Interviewer: What is the target here?

Designer: It is a protein adenylyltransferase, possibly a single domain of one. Enzymes of this kind attach AMP to other proteins.

Interviewer: Here is its sequence, followed by the 63-residue minibinder that serves as the first incumbent.
Target: MDALSLLGKNTDMIKRRFGVVKIGVFGSYARREAGEESDVDVLVEFEKGRSTFDNFMDILFYLEELLGKKVDLITTSGLDRHIRPYVEKEVVWL
Starting binder: SSEALEELIQIIIEVLAEMGIDLTPEEIRNMPIDEVPELLAGDNGNPWEAFFEVLDERRELQQ

Co-folded model of the target and the binder:
Amino acid sequence: MDALSLLGKNTDMIKRRFGVVKIGVFGSYARREAGEESDVDVLVEFEKGRSTFDNFMDILFYLEELLGKKVDLITTSGLDRHIRPYVEKEVVWL
Amino acid sequence: SSEALEELIQIIIEVLAEMGIDLTPEEIRNMPIDEVPELLAGDNGNPWEAFFEVLDERRELQQ
Repeated sequence: MDALSLLGKNTDMIKRRFGVVKIGVFGSYARREAGEESDVDVLVEFEKGRSTFDNFMDILFYLEELLGKKVDLITTSGLDRHIRPYVEKEVVWL
Repeated sequence: SSEALEELIQIIIEVLAEMGIDLTPEEIRNMPIDEVPELLAGDNGNPWEAFFEVLDERRELQQ
């Protein structure tokens, strides 16, 4: 099962467990250009009060174990202003 | 795991201390996540790149 499908099947649990409003993929996985060795670029938006370092690392470790791949996890609020339009255009929200 | 997280926190503390920023583990754990990459980058480049460089360094130095 590919990373997009596996992540999509766990989206509701991730939202409830970690206090996530939405979660999506971007980069090579969103463009269907990913190889077997590609890192997974993941974008999350936290509920108010849930955007702590501790919670972020909990999600990151969870996602890497779930997907068996290195995950580049970034928040919507932390997304660089200059690349934000490009990421938002390609992101696949799950 | 909590061990992996504790190791990462100690690396972050050491990096920040070299930059003159003194934080406790508890302060880091409860810090808004967007602030951690900004602190690690300082005036030097992309915050999230700096953050994941620290994560990758820990992964390579695992014993």
Where does the binder sit?

Designer: On a largely greasy patch. A target helix offers F53, F56, M57, L60 and F61, with the charged D54 and E64 alongside. Next to it are strand residues D72, L73, I74 and T75, then S77 and G78, with S51, T52 and K70 in loops. The binder covers this with four helices. Its helix 1 lays A4, L5, L8, I9 and I12 along the target helix, mostly against F53, M57 and F61. Around the start of helix 3, D34 hydrogen-bonds to T75 and S77, while the backbones of R29, M31 and I33 pair with those of D54, F53 and S51. Helix 4 brings W48, F51 and F52, plus two charged residues: D56, facing K70, and R59, facing E64.

Interviewer: How solid is all this?

Designer: Every structure and every outcome we discuss is a structure prediction model's output, and no experiment has checked any of it.

Interviewer: Take the loop before helix 3 first. What does P32→V do?

Designer: The mutant is strongly disfavored by the calculation, so the incumbent stays. P32 only grazes the target's S51 and T52, so little direct contact is at stake. With V32, the model no longer settles on a way to place the binder. Proline is the more rigid residue, and the loop may depend on that stiffness.

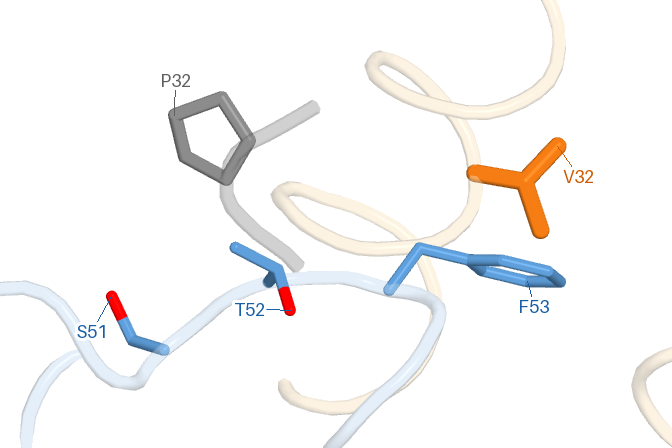
P32→V in the binder, with the old side chain gray, the new one orange and target residues S51, T52 and F53 blue, the mutant laid onto the earlier design's pose. Here and below, any dashes link polar atoms that lie close in one sampled model; only those that persist from model to model count as bonds in the text.

Interviewer: Next is a triple mutant: S1→F at the start of the chain, I9→M in helix 1 and R59→E in helix 4.

Designer: This one is also strongly disfavored, and the incumbent is unchanged. F1 gains contact with the target's D58 and F61, and M9 keeps I9's place against F53. R59 loses its salt bridge with E64, and E59 finds no steady partner. Glutamate cannot pair with E64 because both are negative, which may contribute, but three mutations arrive together and none can be singled out.

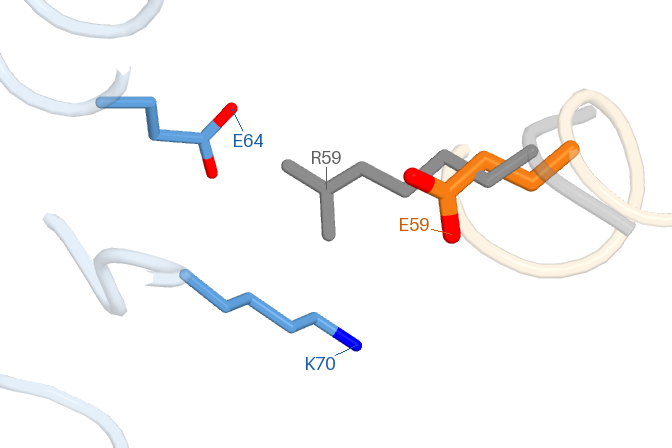
R59→E in the binder, near target residues E64 and K70.

Interviewer: What about L8→I, in helix 1?

Designer: The calculation favors it, and I8 is carried forward in a new incumbent. L8 rests against the target's M57, whereas I8 leans on F61, and the binder's L55 takes up contact with M57. Both side chains are greasy and equal in size, so the contacts show a rearrangement rather than a clear reason for the gain.

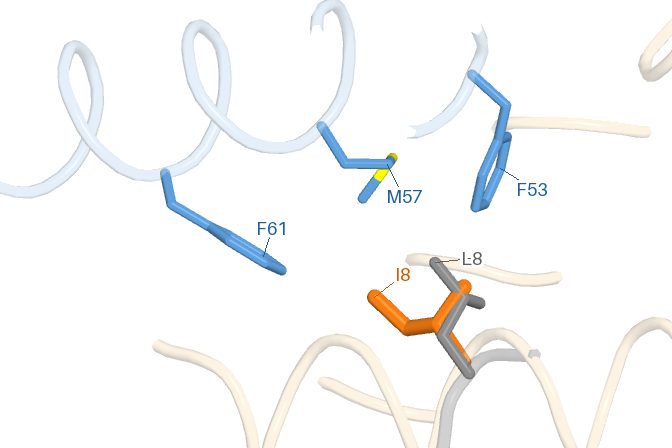
L8→I in the binder, near target residues F53, M57 and F61.

Interviewer: On that background, I33→V at the start of helix 3?

Designer: Disfavored, though not drastically, so I33 stays. Valine is slightly smaller, yet V33 keeps the same neighbors on the target, S51, F53 and F56, along with the backbone hydrogen bond to S51. The listed contacts do not explain the drop.

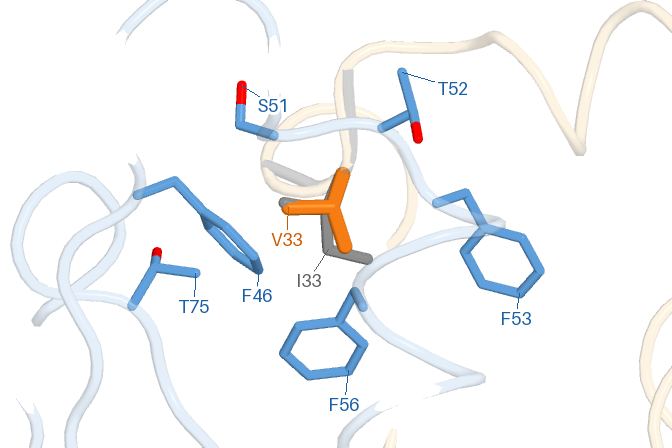
I33→V in the binder, near target residues F46, S51, T52, F53, F56 and T75.

Interviewer: And F51→L, in helix 4?

Designer: That mutation is favored by the calculation and joins I8 in the incumbent. F51 touches the target's F53 and F56, while the smaller L51 keeps only F56. L5 and I9 also let go of F53, and F52 picks up I74. The mutant has fewer contacts on balance and a better prediction, so contact counting does not account for it.

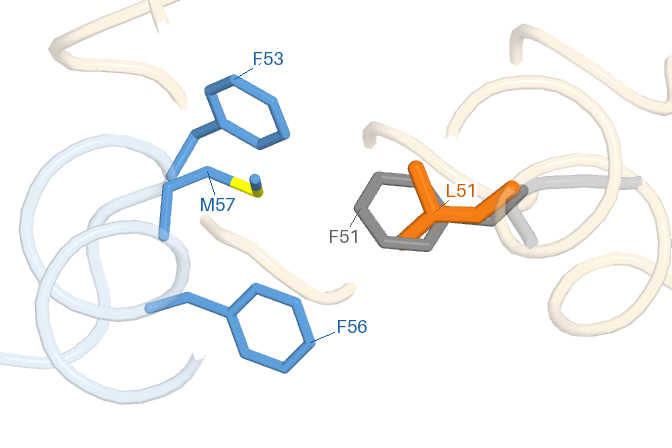
F51→L in the binder, near target residues F53, F56 and M57.

Interviewer: Now I33→V returns, together with P37→V in helix 3 and E53→R in helix 4.

Designer: Together they are favored, and all three are carried forward. V33 keeps its backbone hydrogen bond to S51 and its contact with F53 and F56, but gives up side-chain contact with S51 and T75. Positions 37 and 53 have no steady target contact before or after. Elsewhere, R29's backbone gains a hydrogen bond to F53 and L51 regains F53, while F52 loses I74. I33→V alone is disfavored on an earlier background, so the benefit may come from its partners or from the changed surroundings. Nothing here separates those possibilities.

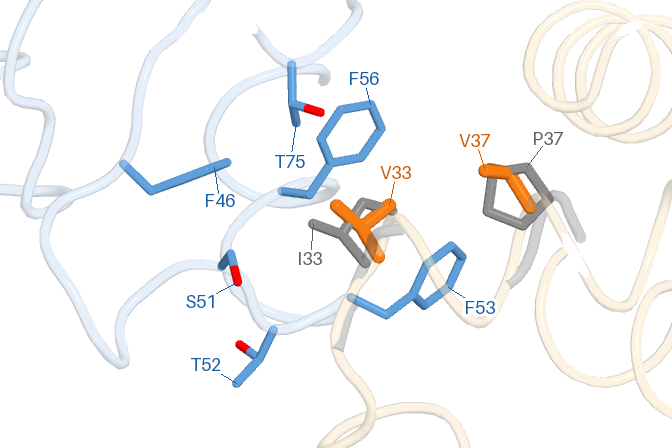
I33→V and P37→V in the binder, near target residues F46, S51, T52, F53, F56 and T75.

Interviewer: N30→A, at helix 2?

Designer: The calculation is indifferent, and the incumbent keeps N30. Both side chains merely brush the target's T52. In the mutant, R29 forms a salt bridge with D54 and F52 reaches I74, with no visible benefit. Asparagine's polar group seems to do little work here, which would fit the flat result.

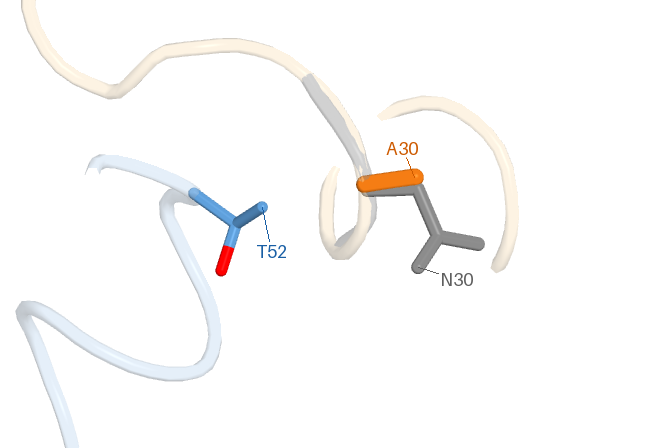
N30→A in the binder, near target residue T52.

Interviewer: L55→E puts a charge in helix 4, facing M57 and L60. How does it fare?

Designer: It comes out level with the incumbent, which stays. E55 loses M57 but still lies against L60. Around it, I8 shifts from F61 to F53 and M57, L5 loses F61, and F52 gains I74. Greasy neighbors covering M57 may make up for the charged side chain.

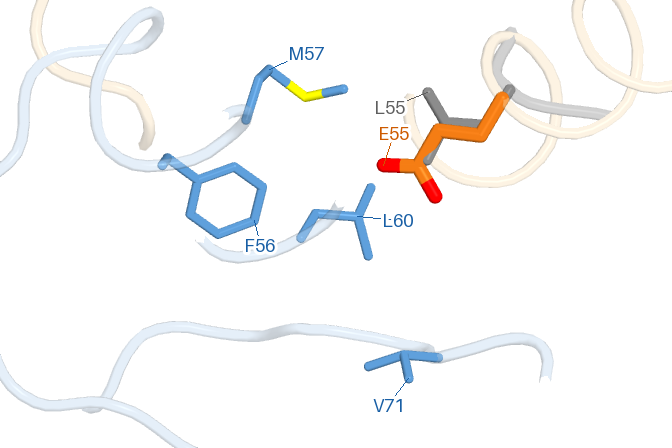
L55→E in the binder, near target residues F56, M57, L60 and V71.

Interviewer: Then the same position goes large: L55→W, with I28→M and N30→S in helix 2.

Designer: The combination is strongly disfavored, and none of it is kept. On contacts alone that is a surprise. W55 touches the target's M57, L60, F61 and E64 and hydrogen-bonds to E64. M28 stays against F53, and S30 brushes T52 as N30 does. There are losses elsewhere: I8 leaves F61, L51 leaves F53 and R59 leaves K70. A bulky tryptophan may push its neighbors out of place, but the mutations are not tested separately.

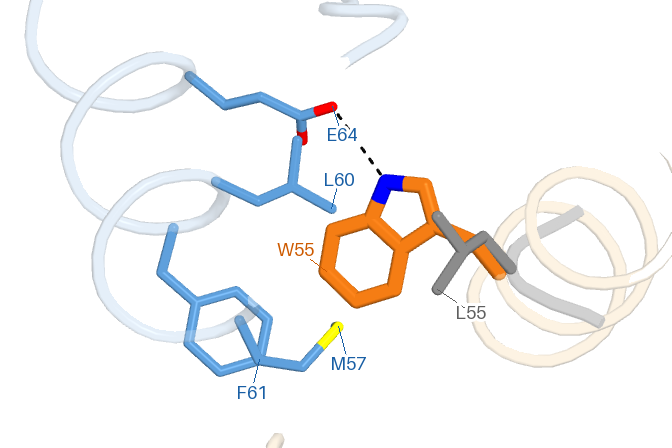
L55→W in the binder, near target residues M57, L60, F61 and E64.

Interviewer: R59→A removes a charged side chain from helix 4. Does that matter?

Designer: Hardly; the prediction is about the same, and R59 remains. The salt bridge with the target's E64 disappears, and A59 has no steady contact. R59 also sits close to K70, another positive charge, so losing the attraction and losing the repulsion may roughly cancel.

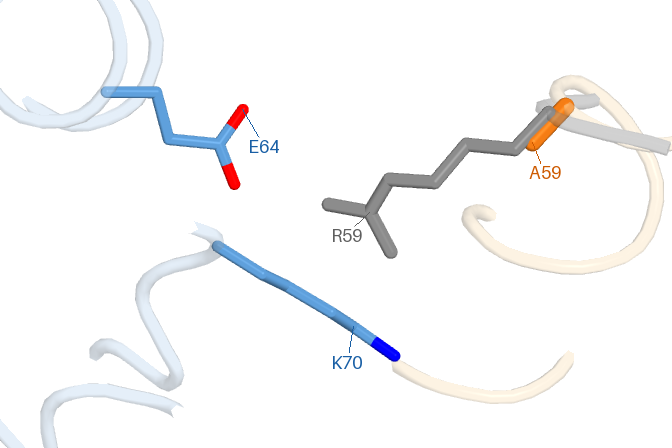
R59→A in the binder, near target residues E64 and K70.

Interviewer: D56→E keeps the charge but lengthens the side chain.

Designer: That makes no real difference to the calculation either, and D56 stays. D56 forms a salt bridge with the target's K70, whereas E56 only skims it. The negative charge is still near a positive one, which may be enough to hold the prediction level.

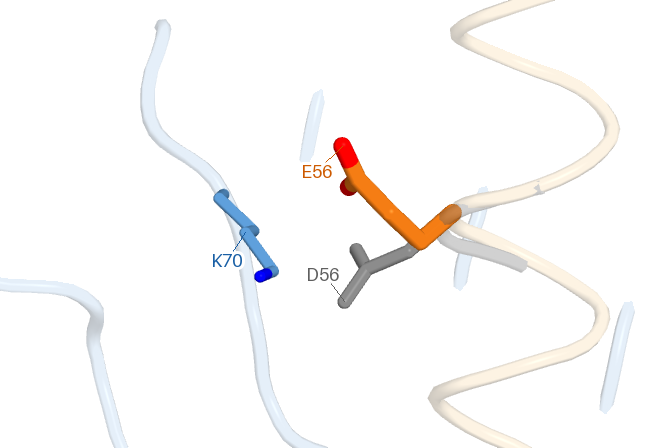
D56→E in the binder, near target residue K70.

Interviewer: W48→Y, also in helix 4?

Designer: Neither favored nor disfavored, so W48 holds its place. W48 lies against the target's F56, I74, T75 and G78, and its side chain hydrogen-bonds to G78's backbone. Y48 keeps F56, I74 and G78 and exchanges that bond for one to T75. Both residues are aromatic and can hydrogen-bond, which plausibly explains the tie.

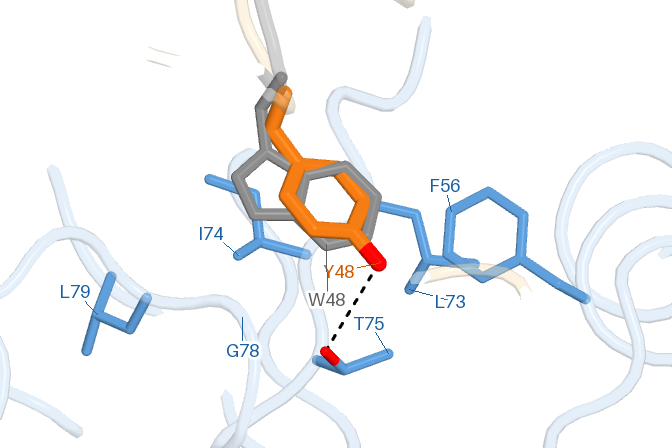
W48→Y in the binder, near target residues F56, L73, I74, T75, G78 and L79.

Interviewer: I28→P puts a proline in helix 2. What happens?

Designer: Very little: the calculation rates it level with the incumbent, which keeps I28. I28 rests against the target's F53, and the smaller P28 just grazes it. R29 gains a salt bridge with D54, which may offset the weaker greasy contact.

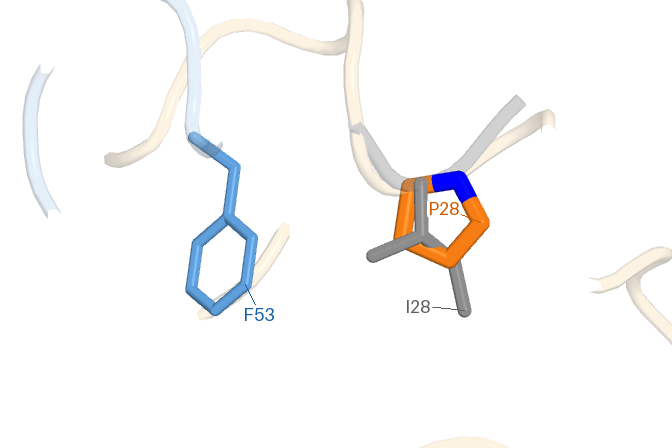
I28→P in the binder, near target residue F53.

Interviewer: Another triple mutant: N30→K, P32→I and D56→Y.

Designer: Strongly disfavored, and the incumbent stands. The model finds no dependable placement, so the new side chains' contacts cannot be read. Before the change, D56 holds K70 by a salt bridge, which tyrosine, being uncharged, cannot form. P32 is also replaced, as in the P32→V mutant, and that may matter here too, but the blame cannot be divided.

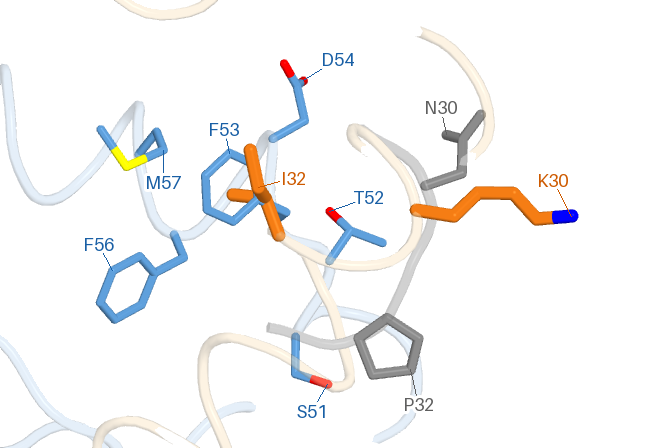
P32→I and N30→K in the binder, near target residues S51, T52, F53, D54, F56 and M57, the mutant laid onto the earlier design's pose.

Interviewer: V33→Y in helix 3, with L51→D and F52→R in helix 4?

Designer: The calculation strongly disfavors the set, and nothing is carried forward. Y33 keeps V33's contacts with S51, F53 and F56. R52 makes a salt bridge with the target's D72, and R58 makes one with E64. D51, however, only skims F56, L73 and I74, and A4, L5 and I8 all lose F61. A charged aspartate suits a greasy surface poorly, which is a likely contributor rather than a proven cause.

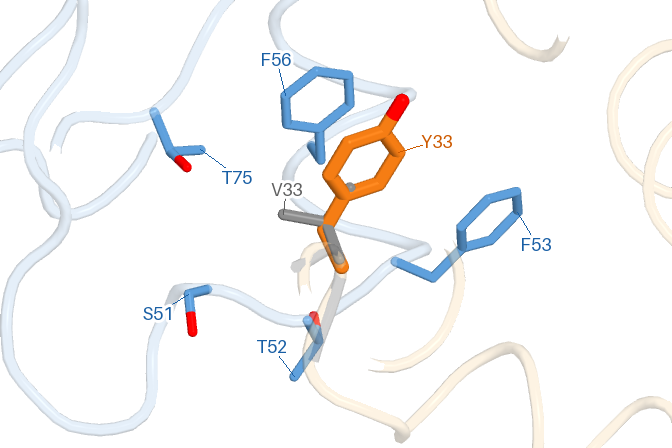
V33→Y in the binder, near target residues S51, T52, F53, F56 and T75.

Interviewer: And F52→Y, on its own?

Designer: The prediction barely moves, and F52 stays. F52 sits against the target's D72. Y52 adds L60 and L73 and hydrogen-bonds to L73's backbone, while L5 loses F61. The aromatic ring is retained, and the extra contacts bring no computed advantage.

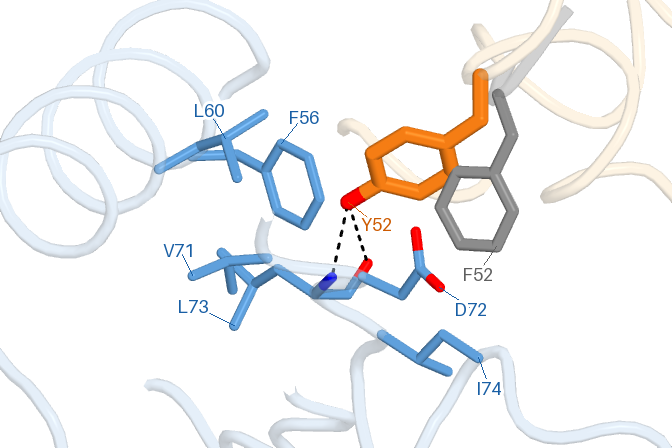
F52→Y in the binder, near target residues F56, L60, V71, D72, L73 and I74.

Interviewer: Which design stands at the end?

Designer: The incumbent carrying L8→I, I33→V, P37→V, F51→L and E53→R. The calculation favors it strongly over the starting design, with a confident predicted interface.
Final binder: SSEALEEIIQIIIEVLAEMGIDLTPEEIRNMPVDEVVELLAGDNGNPWEALFRVLDERRELQQ

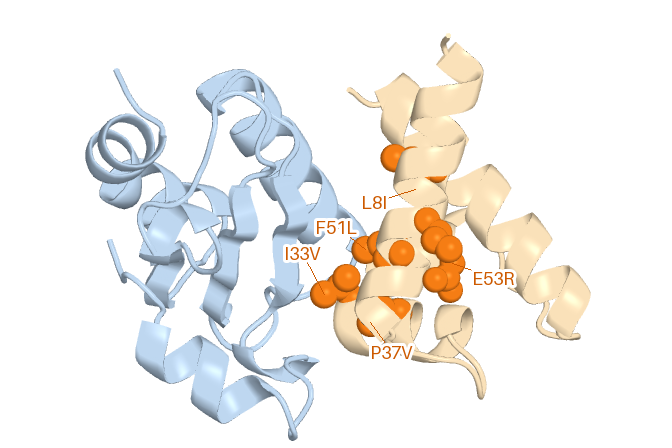
The whole final complex, with the target pale blue, the binder pale orange and the side chains that differ from the start shown as orange spheres.

Interviewer: So what does this target want from a binder?

Designer: The predictions favor a greasy face against F53, F56, M57 and F61, supplied by helix 1 and by position 51. Isoleucine is preferred to leucine at 8, and leucine to phenylalanine at 51. Aspartate at 51 appears only in a strongly disfavored combination, so avoiding charge there is sensible but unproven. P32 deserves protection: both mutants that replace it are strongly disfavored, one of them by that change alone. Position 33 contacts F53 and F56 and adds a backbone bond to S51, but valine's value there depends on context.

At 48 and 52, an aromatic residue serves, and tyrosine does as well as the original. D56 and R59 suit K70 and E64 by charge, yet glutamate at 56 and alanine at 59 cost nothing noticeable. Positions 28, 30 and 55 also tolerate single changes, though tryptophan at 55 appears only in a strongly disfavored combination. The broader lesson is that an added contact or salt bridge does not guarantee a better prediction.